# Reading edits in a minibinder against a PerC family regulator

The target is a PerC family transcriptional regulator from Enterobacterales, or possibly one domain of it. The binder is an 89-residue helical minibinder.

Target sequence: MMVEDEVAQKLEAAGLWRRAASRWLDVMQHHALMDQQRDRIRQHRKYCLSCTKPKLDVTKIMRAVKAAQE

Starting binder: SRRLIKLLRKVKRLLDAESRQEDDPRLMSNAALQRMRRAFKRTIRMAKAFIADPRNSPYARAVMRHVLAYLEKTLREVQEEARIMYGTQ

Modelled complex:
């Protein structure tokens, strides 16, 4: 009952957790899957997302820059 | 400082576009990844030029160095993804 995807596995091995999570969405959207298979992919995708690091918050940086100019 | 904000806006647009691509599998074609790779390279060049320009304050250059480190890390991730997905870049 496991859906396997070589690309997602390689992305995960490379530590590219956000991109692996996106690949699992693609797998769910482009395969004929049973509900249980979809649920396991959703669970695994949540795990991938929990491994990601925060993105750079450029809006916060711009606010700090404007404040420092006062 | 106006120059810093202008470049930060360009960086923000690029990172927002990259985030949308990550969140939508339909946007992850080889062509889309190559366009993203090229956009990161262009923006990195602008960031490096900003850092090297003595007209920019030490504070502004330090902010952009922080941003540059993130851009370079993200470019490496885009390049690795292209290699994994499509066997080349």
């Amino acid at each position: 009952m496991m859906v396997e995807d070589e690309v997602a596995q390689k992305l995960e091995a490379a530590g590219l957790w956000r991109r692996a999570a996106s690949r699992w969405l693609d797998v769910m959207q482009h395969h004929a899957l049973m509900d249980q298979q979809r649920d396991r992919i959703r669970q695994h995708r949540k795990y991938c997302l929990s491994c990601t690091k925060p993105k750079l918050d450029v809006t916060k940086i711009m606010r700090a820059v404007k404040a420092a100019q006062e | 400082s106006r120059r810093l904000i202008k470049l930060l806006r360009k960086v923000k647009r690029l990172l927002d576009a990259e985030s949308r691509q990550e969140d939508d599998p339909r946007l992850m074609s080889n062509a889309a990844l190559q366009r993203m790779r090229r956009a990161f390279k262009r923006t990195i060049r602008m960031a490096k030029a900003f850092i090297a320009d003595p007209r920019n304050s030490p504070y502004a250059r330090a902010v952009m160095r922080h941003v540059l480190a993130y851009l370079e890390k993200t470019l490496r991730e885009v390049q690795e993804e292209a290699r994994i997905m499509y066997g080349t870049q």

The site spans two stretches of the target. One places nonpolar Leu11 and Leu16 near positively charged Lys10, Arg18 and Arg19. The other runs from loop residues Lys55 and Leu56 into a helix bearing Val58, Ile61, Met62 and Val65. The binder meets them mainly with helices 1 and 3.

All structures and binding outcomes here are computational estimates, and none has been measured.

## Round 1: p.Val11Leu

Q: What does a larger nonpolar side chain do here in binder helix 1?

A: p.Val11Leu is predicted to boost binding, and this variant becomes the working design. Val11 only grazes target Val58, and the new leucine has no steady target contact, so direct packing does not explain the gain. Leucine's greater preference for helices may contribute.

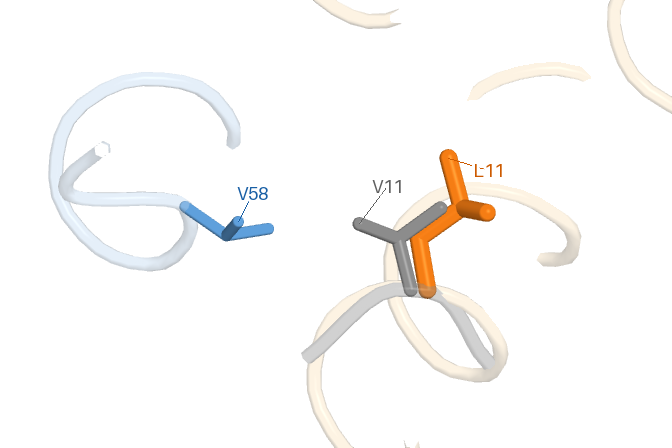
p.Val11Leu near target Val58, with the old side chain gray, the new one orange and target residues blue. The close-ups each come from a single predicted structure, whose polar contacts are dashed; the text counts only contacts that most of the models share.

## Round 2: p.Glu77Tyr

Q: How does an aromatic ring compare with an acid in helix 3?

A: The calculation disfavors p.Glu77Tyr, so Glu77 stays. Both side chains rest against target Leu16. The ring finds no additional partner, and it may cost a useful negative charge near the target's arginines.

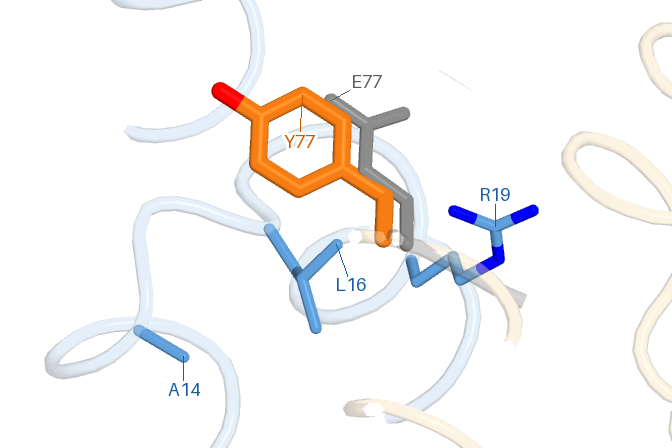
p.Glu77Tyr with target Ala14, Leu16 and Arg19.

## Round 3: p.Leu15Val

Q: What follows from shortening this helix 1 leucine?

A: p.Leu15Val is predicted to be deleterious and is dropped. Either residue only brushes target Leu56 and Val58. However, binder Val67 loses its packing against Leu56, and binder Tyr70 loses its hydrogen bond to that residue's backbone, suggesting a looser hold on the target loop.

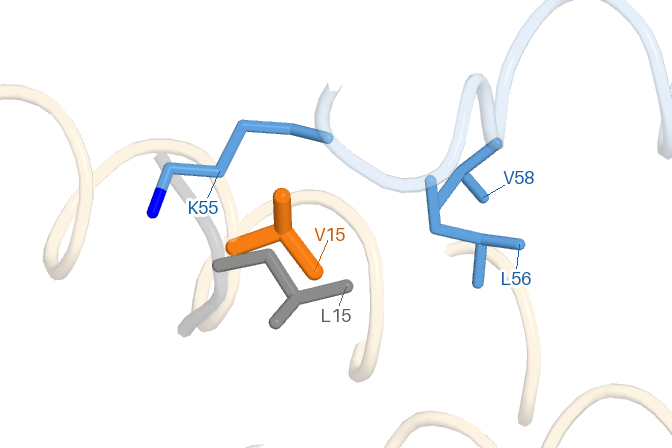
p.Leu15Val with target Lys55, Leu56 and Val58.

## Round 4: p.Glu18Asn

Q: What if a helix 1 acid becomes a shorter, neutral amide?

A: Predicted to be beneficial, p.Glu18Asn joins the working design. A salt bridge to target Arg19 becomes a hydrogen bond. Meanwhile, binder Asp23 gains a salt bridge to target Arg18, and binder Tyr59 meets target Val65. These gains may outweigh the lost charge pair.

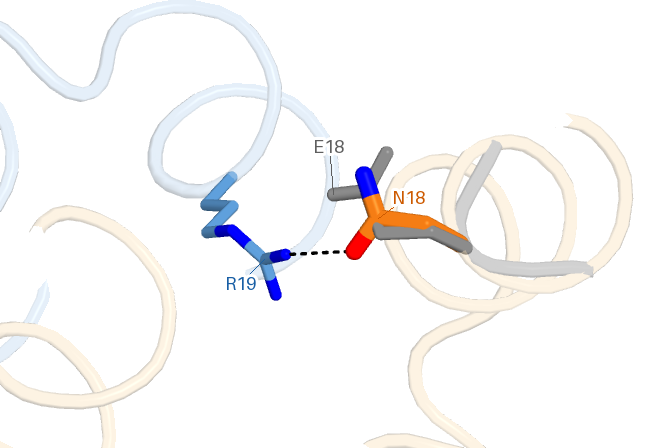
p.Glu18Asn with target Arg19.

## Round 5: p.Ile84Gln

Q: How does a polar amide fare toward the end of helix 3?

A: p.Ile84Gln is predicted to diminish binding sharply, and Ile84 is retained. Isoleucine packs against target Lys10 and Leu11, probably covering nonpolar surface that suits an amide poorly. The variant cannot be placed reliably on the target, so its contacts are unknown.

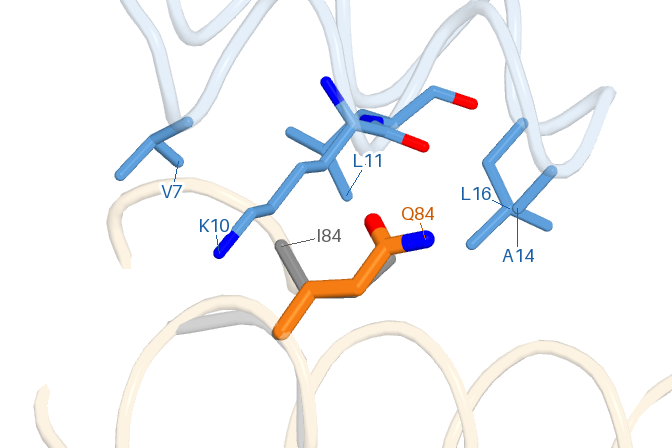
p.Ile84Gln laid onto the working design's pose, with target Lys10, Leu11 and their neighbors.

## Round 6: p.Leu4Phe

Q: What does an aromatic ring do near the start of helix 1?

A: p.Leu4Phe is predicted to be neutral, so Leu4 stays. Both residues lie against target Val65. The ring keeps that nonpolar contact, although binder Ile5, Leu8 and Val63 each lose some packing on the same target helix.

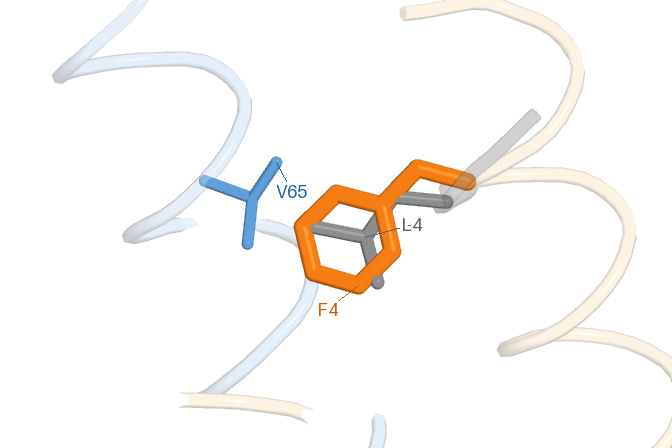
p.Leu4Phe with target Val65.

## Round 7: p.Val67Tyr

Q: What happens when a helix 3 valine grows into tyrosine?

A: p.Val67Tyr is strongly disfavored by the calculation and is set aside. Tyrosine keeps valine's contact with target Leu56 and also reaches Ile61. Yet binder Ile5, Leu8 and Tyr59 lose their packing on target Met62, Val58 and Val65, respectively. Despite new contacts elsewhere, the bulky ring may wedge the helices out of alignment.

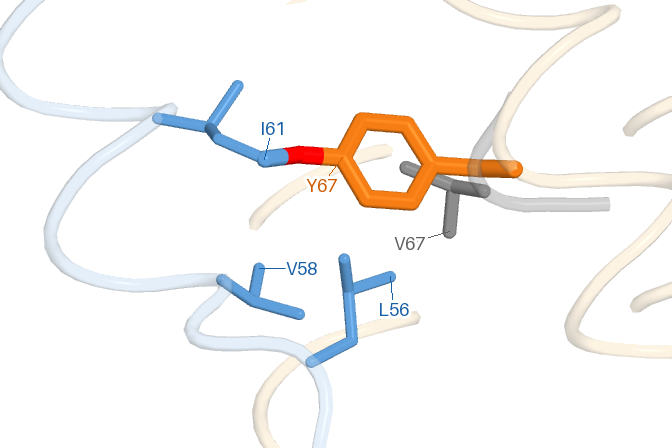
p.Val67Tyr with target Leu56, Val58 and Ile61.

## Round 8: p.Lys12Thr

Q: How does a short, branched residue compare with lysine in helix 1?

A: p.Lys12Thr is predicted to diminish binding, leaving Lys12 in place. Lysine packs against target Val58, probably through its long hydrocarbon stem. Threonine only skims Val58 and Met62, which suggests that reach matters here.

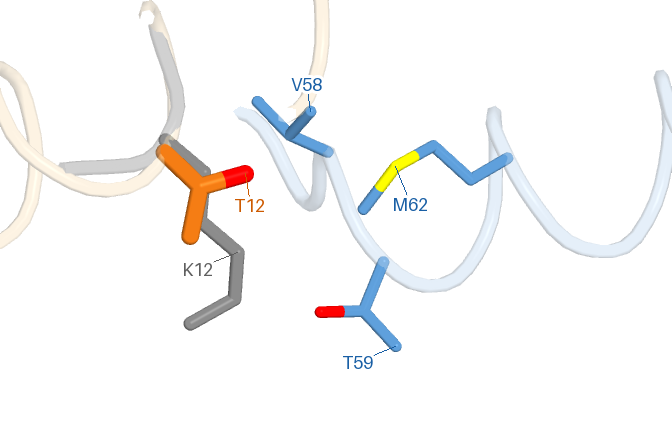
p.Lys12Thr with target Val58, Thr59 and Met62.

## Round 9: p.Glu81Thr

Q: And how does threonine compare with glutamate in helix 3?

A: The calculation favors p.Glu81Thr, which enters the working design. Glutamate packs against target Leu11 and Arg19 and forms a salt bridge with the latter. Threonine gives up Leu11 but packs against Arg19 and hydrogen-bonds to it. Binder Gln21 and Met28 also engage that arginine, while binder Glu22 loses its salt bridge to it. The smaller residue may let Arg19 settle among more partners.

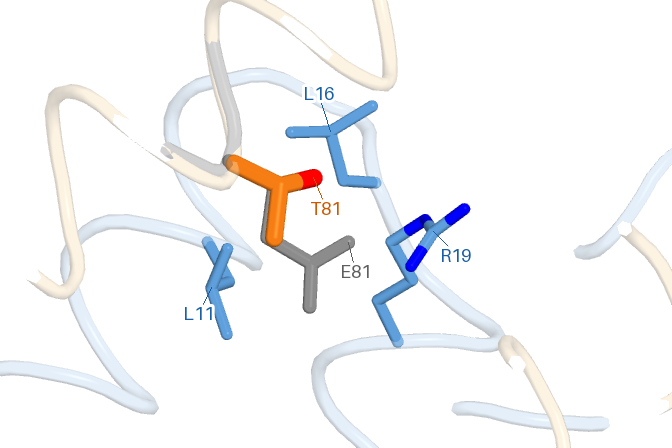
p.Glu81Thr with target Leu11, Leu16 and Arg19.

## Round 10: p.Glu80Ala

Q: What comes of trimming the neighboring glutamate to alanine?

A: Predicted binding hardly changes with p.Glu80Ala, so Glu80 stays. Its packing against target Leu16 dwindles to a light touch, implying that this contact contributes little.

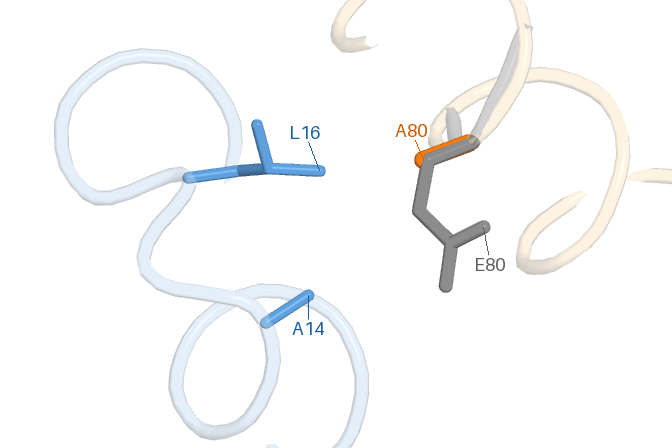
p.Glu80Ala with target Ala14 and Leu16.

## Round 11: p.Ile84Glu

Q: What does a negative charge do at binder position 84?

A: p.Ile84Glu is predicted to be highly deleterious and is discarded. Glutamate could in principle pair with target Lys10, but no dependable bound arrangement emerges. As with glutamine, the likely cost is isoleucine's nonpolar packing against target Lys10 and Leu11.

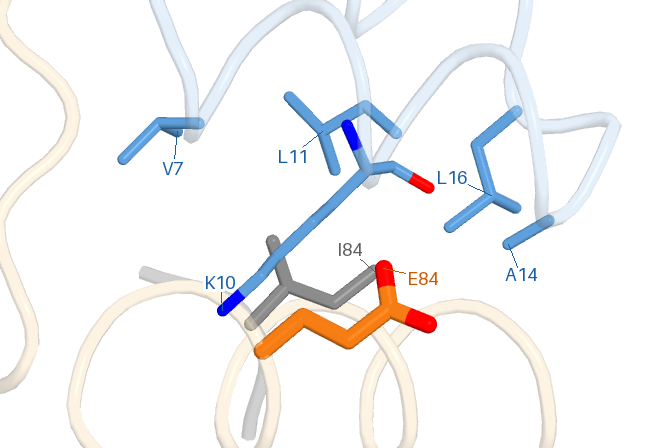
p.Ile84Glu laid onto the working design's pose, with target Lys10, Leu11 and their neighbors.

## Round 12: p.Pro25Met

Q: What if flexible methionine replaces proline in the loop after helix 1?

A: The calculation is indifferent to p.Pro25Met, and Pro25 remains. Both residues contact target Ser22 and Asp26, while methionine exchanges target Leu25 for Arg23, apparently an even trade.

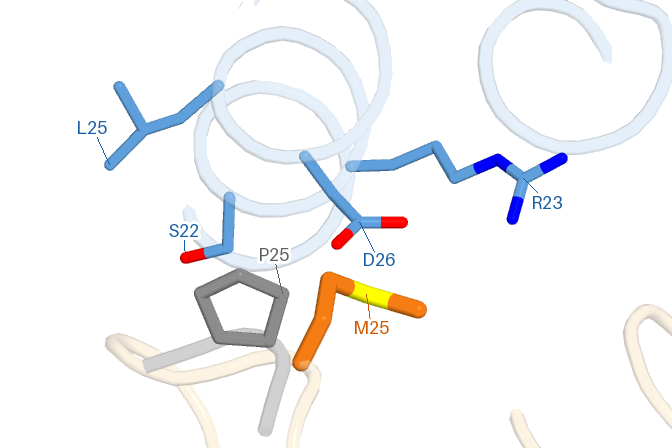
p.Pro25Met with target Ser22, Arg23, Leu25 and Asp26.

## Round 13: p.His66Arg

Q: How does a longer, positive side chain fare in helix 3?

A: p.His66Arg is predicted to be neutral and is not carried forward. Histidine grazes target Leu56 and Ile61, whereas arginine packs against Ile61. Closer contact alone does not guarantee a predicted gain.

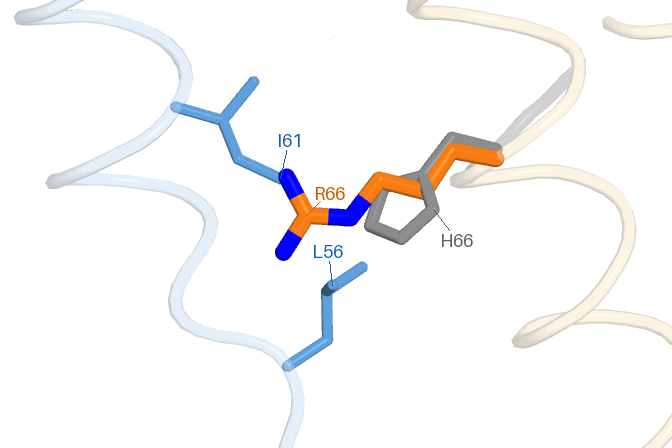
p.His66Arg with target Leu56 and Ile61.

## Round 14: p.Ile5Leu

Q: What does moving a side chain's branch point do in helix 1?

A: p.Ile5Leu leaves predicted binding about the same, so Ile5 stays. Both isomers sit against target Met62, Val65 and Lys66, suggesting that either nonpolar shape serves.

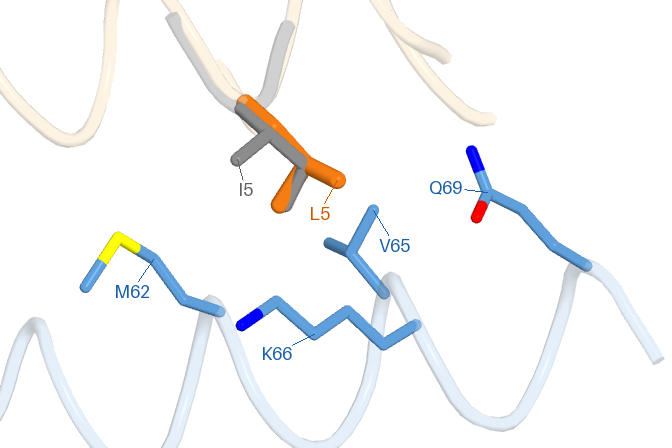
p.Ile5Leu with target Met62, Val65, Lys66 and Gln69.

## Round 15: p.Ser19Asp

Q: What happens when a helix 1 serine becomes an acid?

A: Neither favored nor disfavored by the calculation, p.Ser19Asp is left out. A hydrogen bond to target Lys55 gives way to packing and a salt bridge. The cost of pulling water away from the charges may offset their attraction.

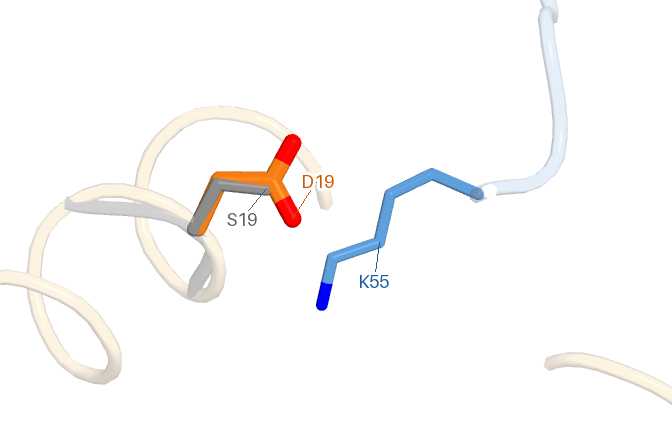
p.Ser19Asp with target Lys55.

## Round 16: p.Glu80Met

Q: How does a long nonpolar residue fare at binder position 80?

A: p.Glu80Met is predicted to be neutral, and the working design is unchanged. Methionine rests against target Leu16 as glutamate does. Together with the alanine result, this points to a tolerant position.

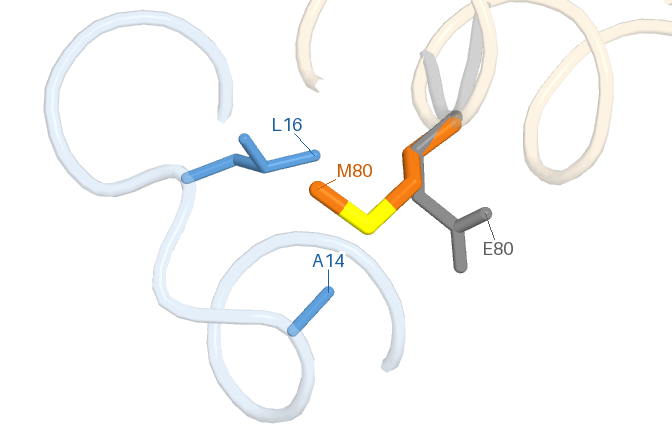
p.Glu80Met with target Ala14 and Leu16.

## Round 17: p.Asp23Glu

Q: What follows from lengthening the acid at the end of helix 1?

A: p.Asp23Glu makes little predicted difference, so Asp23 remains. Aspartate has a salt bridge to target Arg18 and a backbone hydrogen bond with target Ser22. Glutamate pairs with target Lys55 instead, and binder Thr81 loses its hydrogen bond to target Arg19. The new pairing may compensate for these losses.

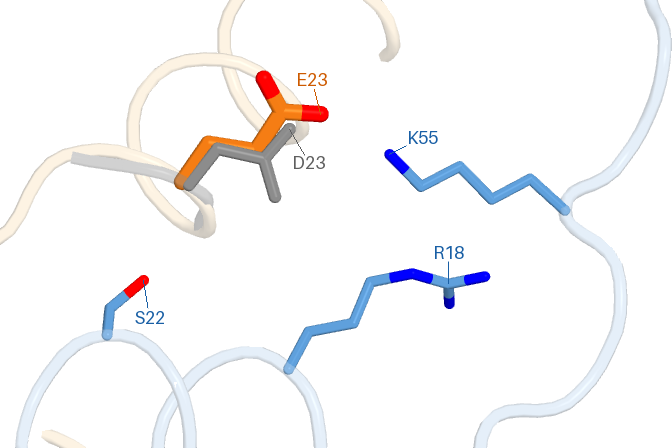
p.Asp23Glu with target Arg18, Ser22 and Lys55.

## The resulting design

The best design of the series combines p.Val11Leu, p.Glu18Asn and p.Glu81Thr. It is predicted to bind far better than the start, with a confidently modelled interface.

Final binder: SRRLIKLLRKLKRLLDANSRQEDDPRLMSNAALQRMRRAFKRTIRMAKAFIADPRNSPYARAVMRHVLAYLEKTLREVQETARIMYGTQ

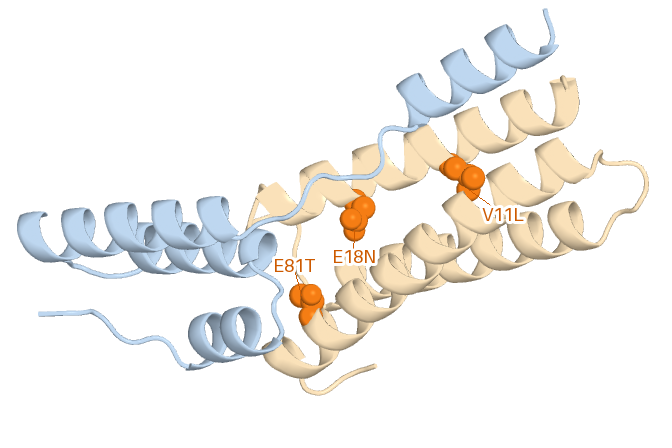
The whole final complex, with the target pale blue, the binder pale orange and side chains that differ from the start as orange spheres.

## What this target wants from a binder

The predictions favor nonpolar Ile84 against target Lys10 and Leu11, and compact Val67 against target Leu56, whose backbone hydrogen-bonds to binder Tyr70. Along the target helix from Val58 to Val65, the modelled interface uses nonpolar binder residues at 4, 5 and 8 and the long side chain of Lys12. Leucine is preferred to valine at binder positions 11 and 15, despite little direct contact.

Around target Arg19, the calculation prefers the binder's short, neutral hydrogen-bonding Asn18 and Thr81 to glutamates. Binder positions 4, 5, 19, 23, 25, 66 and 80 tolerate the alternatives tried. The predictions argue against threonine at 12 and tyrosine at 77, and most strongly against a bulky ring at 67 or a polar or acidic side chain at 84.